The target is a MobA/VirD2-like nuclease domain-containing protein from Enterobacterales, possibly just one domain of it.

Target sequence: MKGMQKIKRGKSFAGVAQYALKPGAHHKCDPVVIGGNMLGDSALELVAEFDRSKQLRPDVQKPIWHNSLRLPQGESLTNEQWKRIADDYMKRMGFGDTHLRCYVLHDDQAGQHIHIIVVV

Starting minibinder: EEEEEEEEEEEAIAEMFKDLVRNLRGGGNKEEVRREAEEAMRKFKGSPELRKQIAALAEVVLSL

This is the structural model for those sequences.
Amino acid sequence: MKGMQKIKRGKSFAGVAQYALKPGAHHKCDPVVIGGNMLGDSALELVAEFDRSKQLRPDVQKPIWHNSLRLPQGESLTNEQWKRIADDYMKRMGFGDTHLRCYVLHDDQAGQHIHIIVVV
Amino acid sequence: EEEEEEEEEEEAIAEMFKDLVRNLRGGGNKEEVRREAEEAMRKFKGSPELRKQIAALAEVVLSL
Repeated sequence: MKGMQKIKRGKSFAGVAQYALKPGAHHKCDPVVIGGNMLGDSALELVAEFDRSKQLRPDVQKPIWHNSLRLPQGESLTNEQWKRIADDYMKRMGFGDTHLRCYVLHDDQAGQHIHIIVVV
Repeated sequence: EEEEEEEEEEEAIAEMFKDLVRNLRGGGNKEEVRREAEEAMRKFKGSPELRKQIAALAEVVLSL
């Protein structure tokens, strides 16, 4: 079947990364990569990194898992605290070190949140 | 459209995490966080993945 099969409406890594890192007029500051096991810190770099990993195993389907975690309005955490939360969550979900992932911090009017993007 | 059900679930998880953090920091205790997470898992009993996510996030919050 074409694409990711109709089982899940798969998000492309490029689409999710571009969305998560897109500068917005409503953000207090630009989104930033604060953690994960990928080297890139821009959408372009992350997409290139993903594409390179995909070329090594083109026969393996790699669905994208995405989650957001929000803080209550008026609350904030440091980048290191957010990274620890996201790392702990990944461990409890069973995502091992071989699953590429990045955590993108947003700080907007509703408060802080992160996007967690994982290549399964 | 029902195709965006996955996006609705992702938003529900983000809001649930927010509610758990608010509960813990607002003077709630860990037993209340566990109870709230269990109720959320029951609400999503038809989705094993959502229940796993809720359980994992509750443990993350309890470790704060």

Every structure and every effect on binding described here is a computational prediction, not a measurement.

Q: In the binder's first helix, E15 and R25 form salt bridges with target R70 and E75. In its third helix, Q53 lies against target W65 and M93 and hydrogen-bonds to Y89. What does E15M/R25F/Q53R do?

A: The modelled interaction stays about the same, so the starting design is kept. M15 makes no lasting contact, F25 rests on E75, and R53 stays against W65 and M93 while hydrogen-bonding to target N67. Both salt bridges seem dispensable in this combination.

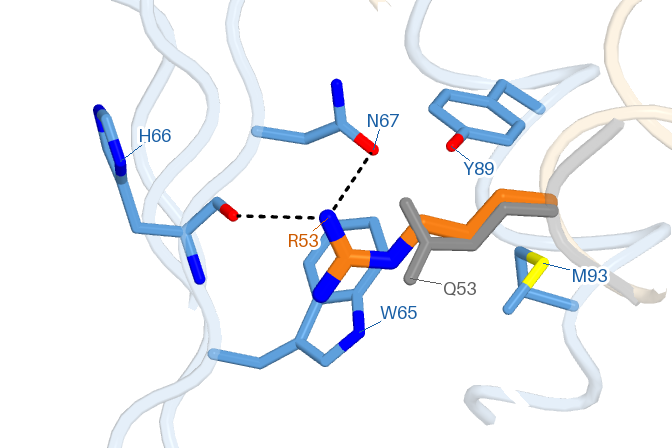
Q53R near target W65, N67, Y89 and M93, with the old side chain gray, the new one orange and target residues blue. Dashes in these pictures mark polar contacts in a single prediction; only those that persist from model to model count as bonds in the text.

Q: Along the binder's third helix, E49 hydrogen-bonds to target W65, K52 lies on target M93 and bonds to its backbone, and L57 sits against target L69 and Y89. How does E49P/K52R/L57Q fare?

A: The modelled interaction gets far weaker, and the binder shifts. P49 loses hold of W65, R52 touches M93 without the hydrogen bond, and Q57 puts a polar amide against L69 and Y89. Binder Q53 also loses its bond to Y89. Lost hydrogen bonds and polarity in a greasy spot could both contribute.

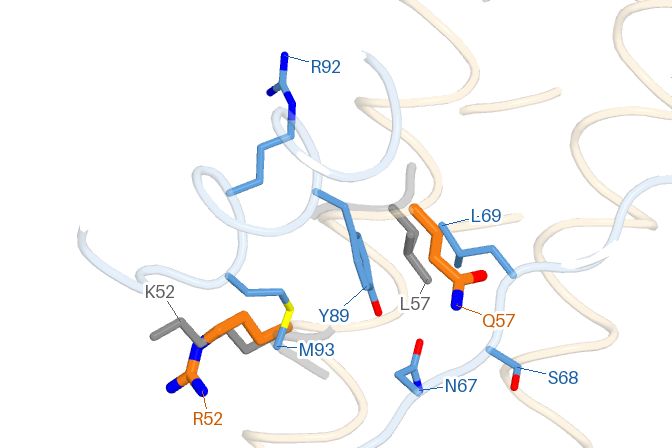
L57Q and K52R near target L69, Y89, R92 and M93.

Q: Binder A14 sits against target strand residues S68 and R70, R25 pairs with target E75, and binder A56 nestles among target Y89, R92 and M93. What follows from A14W/R25Y/A56Y?

A: A far weaker modelled interaction, with no reliable placement of the binder. The alanines probably occupy spaces too tight for aromatic rings, though no single change can be blamed.

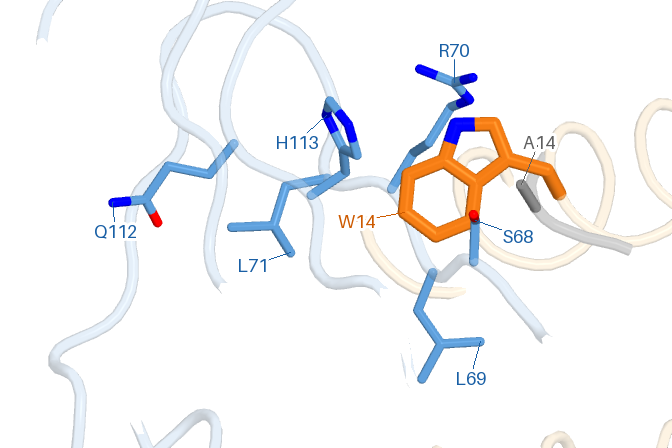
A14W overlaid on the earlier design's pose, near target S68, L69 and R70.

Q: In the binder's first helix, E6 forms a salt bridge with target K8, and F17 lies against target L69, R70 and W82. Binder L57 also meets L69. What about E6L/F17V/L57M?

A: Here the modelled interaction is much weaker, and the binder's position is uncertain. Valine may be too short to cover the hydrophobic patch that phenylalanine reaches, but the other changes could matter too.

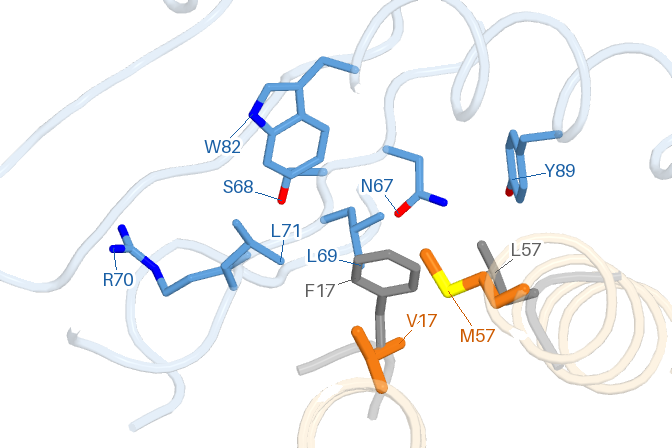
F17V and L57M near target L69, R70, W82 and Y89.

Q: Binder E10, in the first helix, pairs with target K11 and hydrogen-bonds to H66, while binder A14 faces target S68 and R70. Does E10D/A14S make a difference?

A: Hardly any to the modelled interaction. The shorter D10 only grazes the target, whereas S14 hydrogen-bonds to the backbone of S68 and R70. Gains may offset losses, or the contacts of E10 may be worth little.

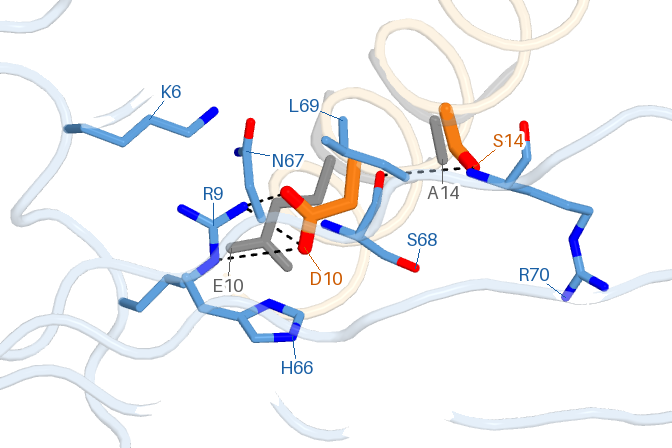
E10D and A14S near target H66, N67, S68 and R70.

Q: Late in the binder's first helix, R22 brushes target P72 and R25 pairs with target E75. What happens with R22M/R25F?

A: The modelled interaction holds level. M22 settles on P72 and F25 on E75, and elsewhere binder E5 and S63 gain polar contacts with target K6 and D88. This target loop appears to accept nonpolar contact in place of a salt bridge.

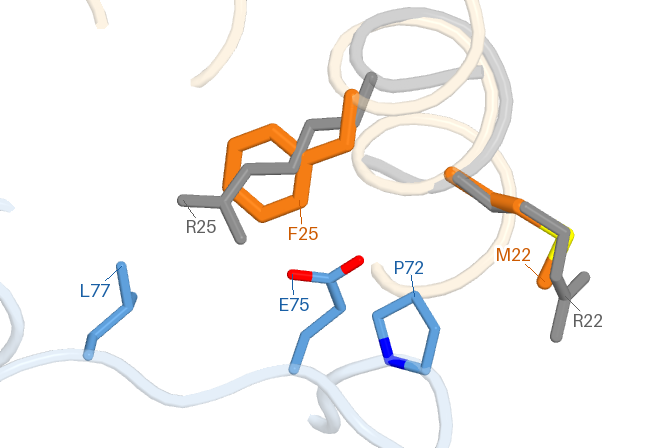
R25F and R22M near target P72, E75 and L77.

Q: Binder E6 pairs with target K8, and the methyl group of binder A56 touches Y89, R92 and M93 on a target helix. How does E6A/A56G turn out?

A: The modelled interaction gets weaker. A6 has no salt bridge, and G56 only skims Y89 and R92. Glycine removes packing and tends to destabilize helices, a plausible cost alongside the lost charge pair.

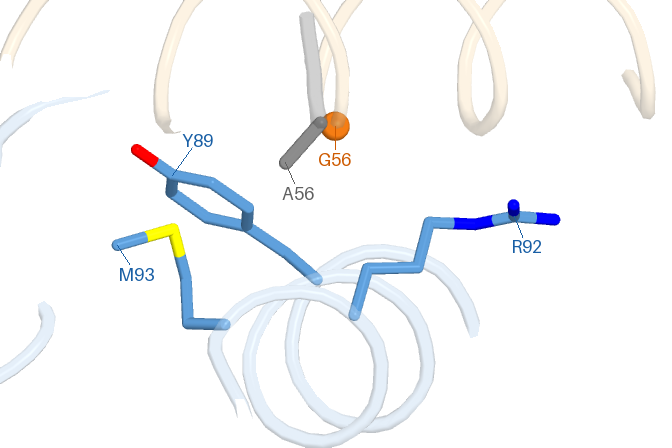
A56G near target Y89, R92 and M93.

Q: I13, in the binder's first helix, lightly touches target N67, S68 and Y89, and E59, in its third, rests against target R92. What comes of I13F/E59Q?

A: The result is a weaker modelled interaction. F13 merely grazes N67 and S68, and Q59 still rests on R92, so the contacts explain little. The ring may fit poorly, or the negative charge near R92 may be missed.

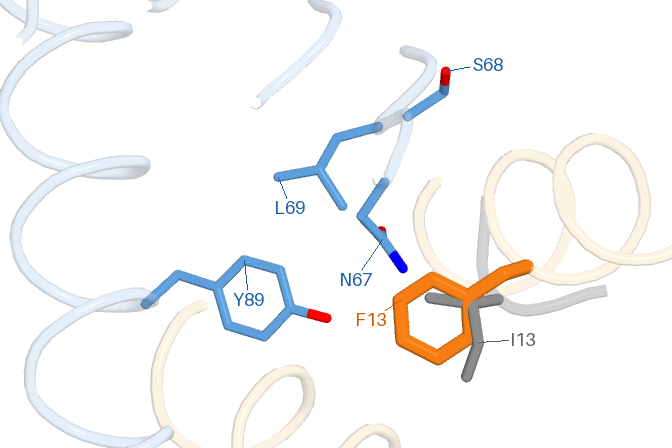
I13F near target N67, S68, L69 and Y89.

Q: Binder E6 pairs with target K8, while binder F17 and L57 share target L69 and reach W82 and Y89, respectively. What is the effect of E6W/F17I/L57Y?

A: The modelled interaction weakens sharply, leaving no dependable pose. As with E6L/F17V/L57M, the changes cannot be separated, but the patch around L69 probably needs matching shapes as well as hydrophobicity.

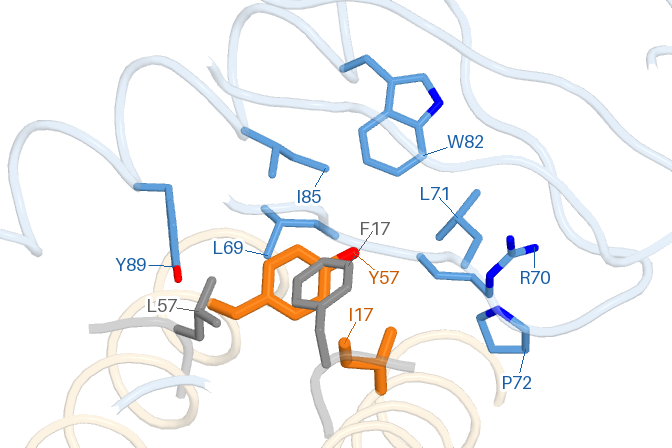
L57Y and F17I near target L69, W82, I85 and Y89.

Q: K18, in the binder's first helix, runs along target R70, L71 and P72, and the binder's last residue, L64, touches target I85. What does K18R/L64F bring?

A: No real change in the modelled interaction. R18 covers the same residues, with a backbone-to-backbone hydrogen bond to R70, and F64 stays on I85. Each seems to do its predecessor's job.

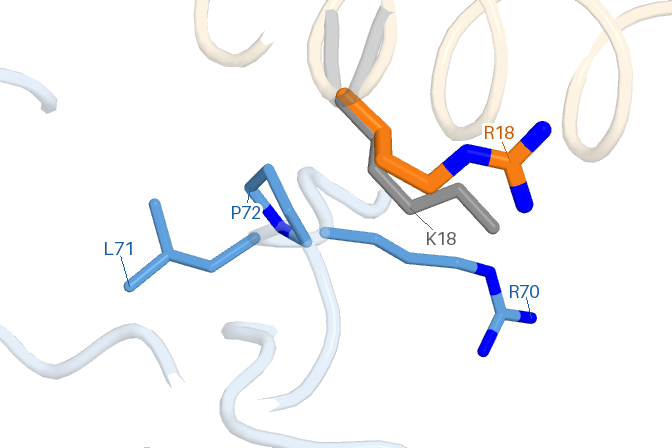
K18R near target R70, L71 and P72.

Q: Binder E10 bonds with target K11 and H66, and S63, in the binder's third helix, hydrogen-bonds to target R92. Where does E10Q/S63N lead?

A: To a similar modelled interaction. Q10 hydrogen-bonds to the backbone of H66 and lies against N67, while N63 scarcely reaches R92. Position 10 apparently can do without its charge.

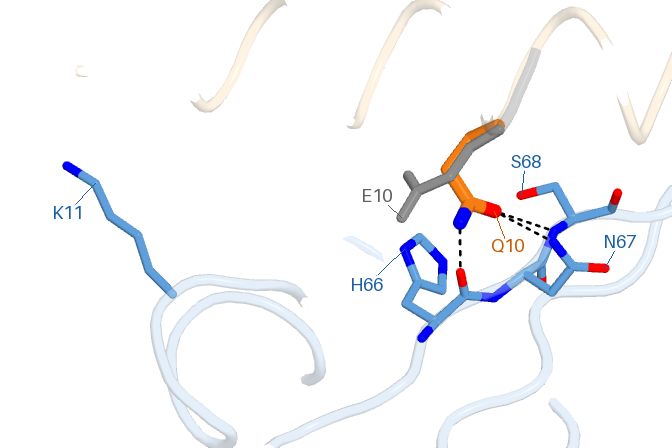
E10Q near target K11, H66, N67 and S68.

Q: V21, in the binder's first helix, touches target P72. Binder E49 hydrogen-bonds to target W65, and binder Q53 contacts target W65, Y89 and M93. How does V21I/E49Q/Q53R do?

A: The modelled interaction becomes far weaker, and the binder cannot be placed with confidence. Since Q53R was tolerated earlier, suspicion falls on the other changes or the combination. Glutamine at 49 may be a poorer hydrogen-bond acceptor for W65.

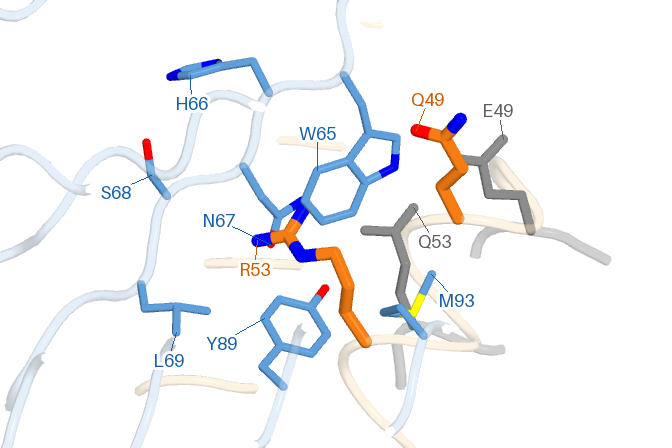
Q53R and E49Q overlaid on the earlier design's pose, near target W65, N67, Y89 and M93.

Q: Near the binder's start, E3 grazes target R9. Binder V21 touches target P72, and binder S63 hydrogen-bonds to target R92. What happens with E3F/V21I/S63R?

A: The modelled interaction gets stronger, and this variant becomes the best design so far. I21 reaches target L71 as well as P72, F3 brushes target I7 and R9, and R63 puts a positive charge near the positive R92. The extra packing at 21 is a plausible source of the gain, though it is not isolated.

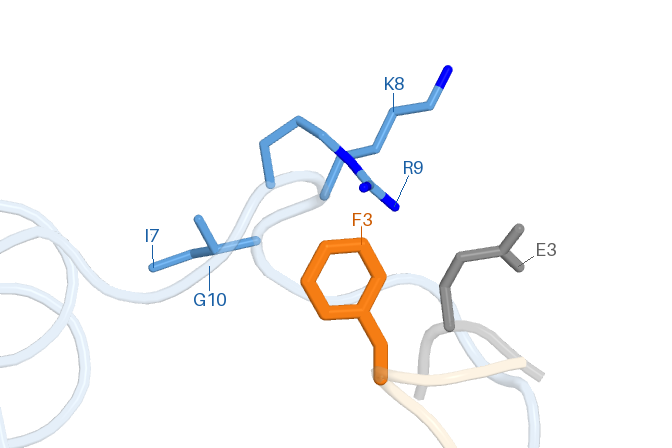
E3F near target I7, K8, R9 and G10.

Q: In that design, binder E4 has no lasting target contact, and E10 still bonds with target K11 and H66. What does adding E4D/E10I do?

A: It makes the modelled interaction stronger, and both changes are carried forward in the best design so far. D4 stays off the target, while I10 lies against H66 and N67. Aspartate and glutamine brought no gain at 10, so this stretch of target strand may prefer nonpolar cover, although D4 could help indirectly.

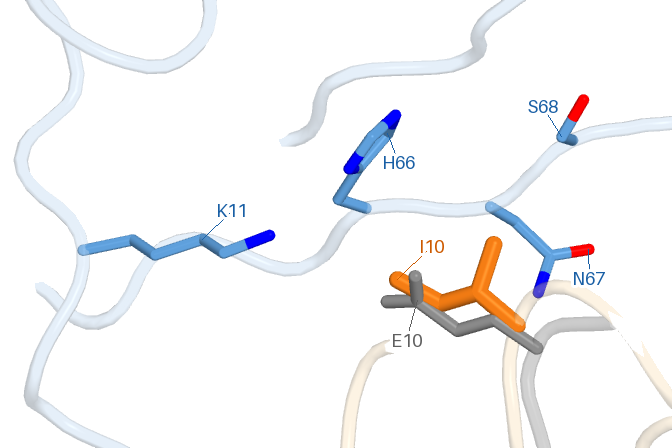
E10I near target K11, H66, N67 and S68.

Q: Binder A14 now touches target S68, and K18 lines target R70, L71 and P72. V60, in the binder's third helix, meets target I85, D88 and Y89. What about A14S/K18A/V60I?

A: The modelled interaction is essentially unchanged. S14 bonds to the backbone of R70, and A18 keeps its own backbone bond there, suggesting the long lysine is optional. I60 extends to target R92, but binder F17 loses target I85 and binder A56 loses target M93.

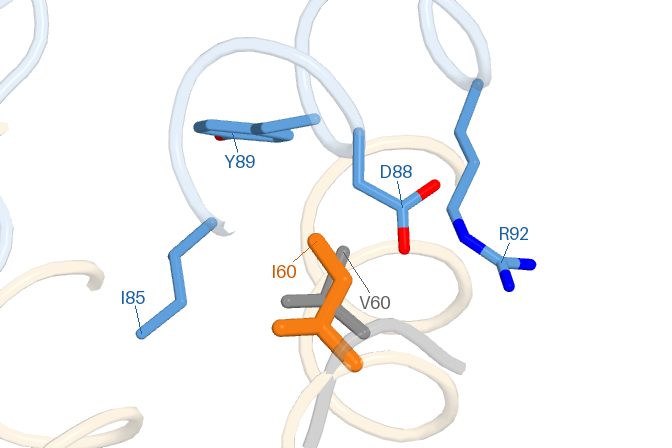
V60I near target I85, D88, Y89 and R92.

Q: Binder F17 contacts target L69, R70, W82 and I85, and binder V60 contacts target I85, D88 and Y89. How does F17Y/V60G fare?

A: A steep drop in the modelled interaction follows, with no trustworthy pose. Tyrosine may push a hydroxyl into a hydrophobic site, while glycine would strip away packing against the target helix. Either could be responsible.

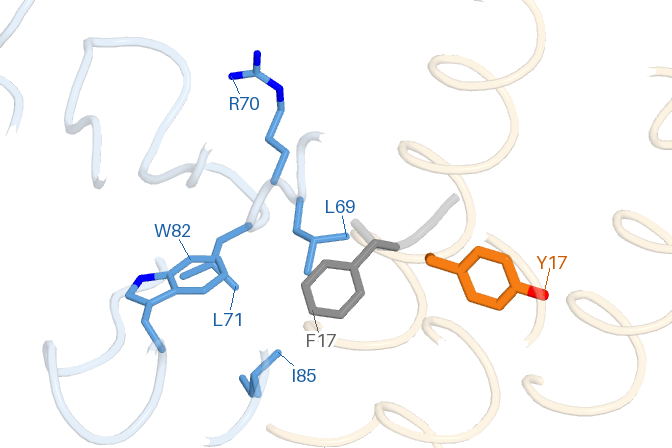
F17Y overlaid on the earlier design's pose, near target L69, R70, W82 and I85.

Q: Binder A14 touches target S68, and V60 touches target I85, D88 and Y89. What does A14S/V60I do when K18 is left in place?

A: Again the modelled interaction is about level. S14 bonds to the backbone of S68 and R70, and I60 reaches R92, while binder F17 and A56 lose the same contacts as before. The changes seem to redistribute contact without improving the fit.

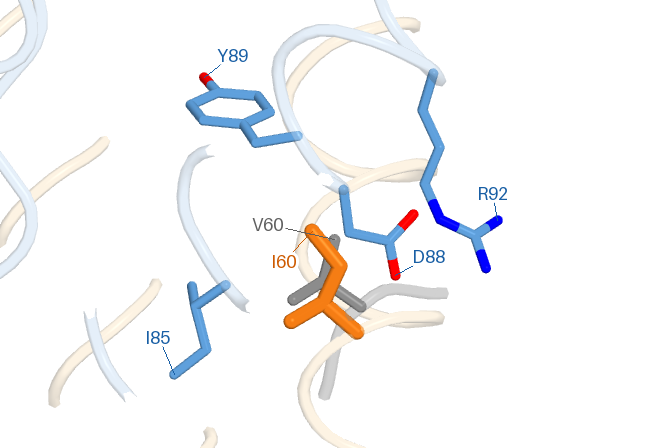
V60I beside target I85, D88, Y89 and R92.

Q: Binder E15 now only brushes target R70, E49 hydrogen-bonds to target W65, and K52 lies on target M93 and bonds to its backbone. What comes of E15V/E49Q/K52L?

A: The modelled interaction gets much weaker, and the binder finds no convincing position. Leucine's side chain cannot hydrogen-bond to M93. Every variant replacing E49 has also fared badly, which suggests that it matters, though it is never changed alone.

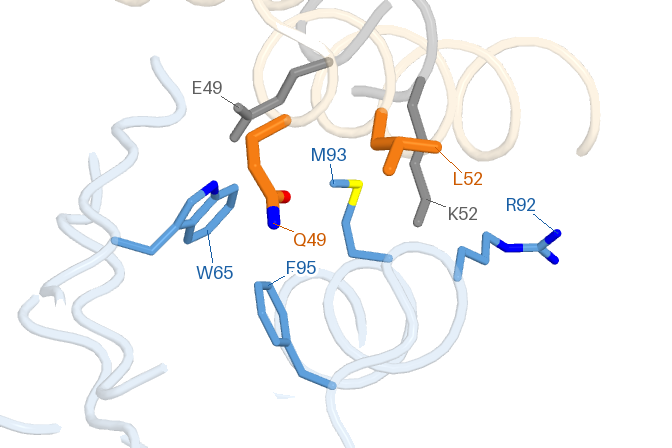
E49Q and K52L overlaid on the earlier design's pose, near target W65, R92 and M93.

Q: Binder E15 grazes target R70, and binder R25 forms a salt bridge with target E75. What is the effect of E15Q/R25D?

A: A far weaker modelled interaction results, with the pose left in doubt. Phenylalanine was tolerated at 25, so losing the salt bridge is unlikely to be the whole cause. Repulsion between D25 and E75 is a likelier one, though Q15 may contribute.

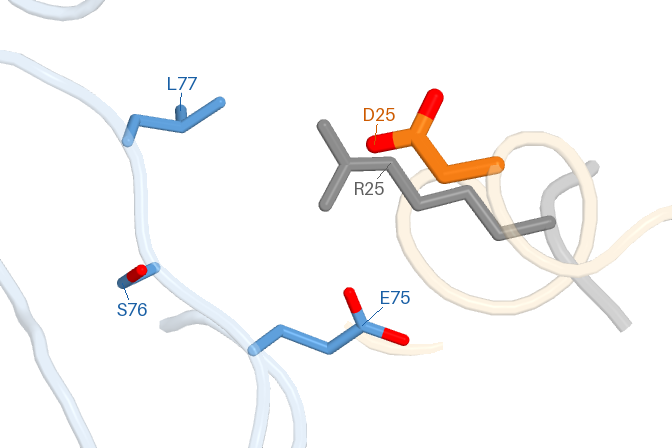
R25D overlaid on the earlier design's pose, near target E75, S76 and L77.

The best design overall carries E3F/E4D/E10I/V21I/S63R. Its interface is predicted with confidence, and its modelled interaction is stronger than the starting design's.

Final sequence: EEFDEEEEEIEAIAEMFKDLIRNLRGGGNKEEVRREAEEAMRKFKGSPELRKQIAALAEVVLRL

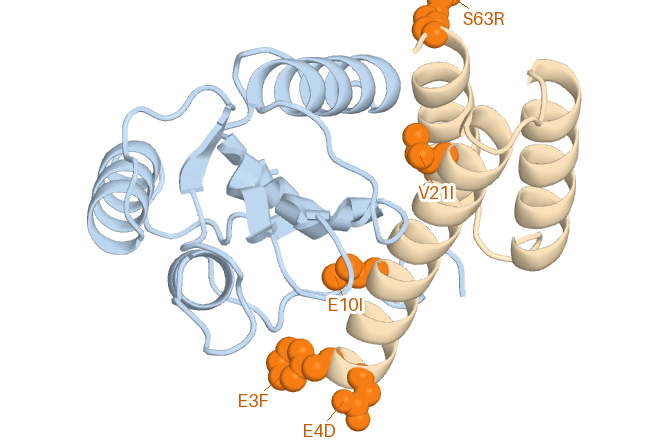
The final complex, with the target pale blue, the binder pale orange and side chains that differ from the start as orange spheres.

The predictions favor a binder whose first and third helices cover the target's strand from W65 to L71 and its helix from I85 to M93. At the center, they favor binder F17 and L57 against target L69, W82 and Y89, with V60 or isoleucine beside target I85. Tight spots suit small side chains: alanine or serine at binder position 14, and alanine at 56. Around these, they favor binder I10 on target H66 and N67, I21 on target L71 and P72, and keeping the hydrogen bonds from binder E49 to target W65 and from K52 to target M93. Binder positions 18, 63 and 64 appear more forgiving, and 25 accepts arginine or phenylalanine.

The predictions disfavor large rings at binder positions 14 and 56, glycine at 56 or 60, replacements for F17 or L57, and a negative charge facing target E75. Because the changes always come in groups, each of these preferences is an inference.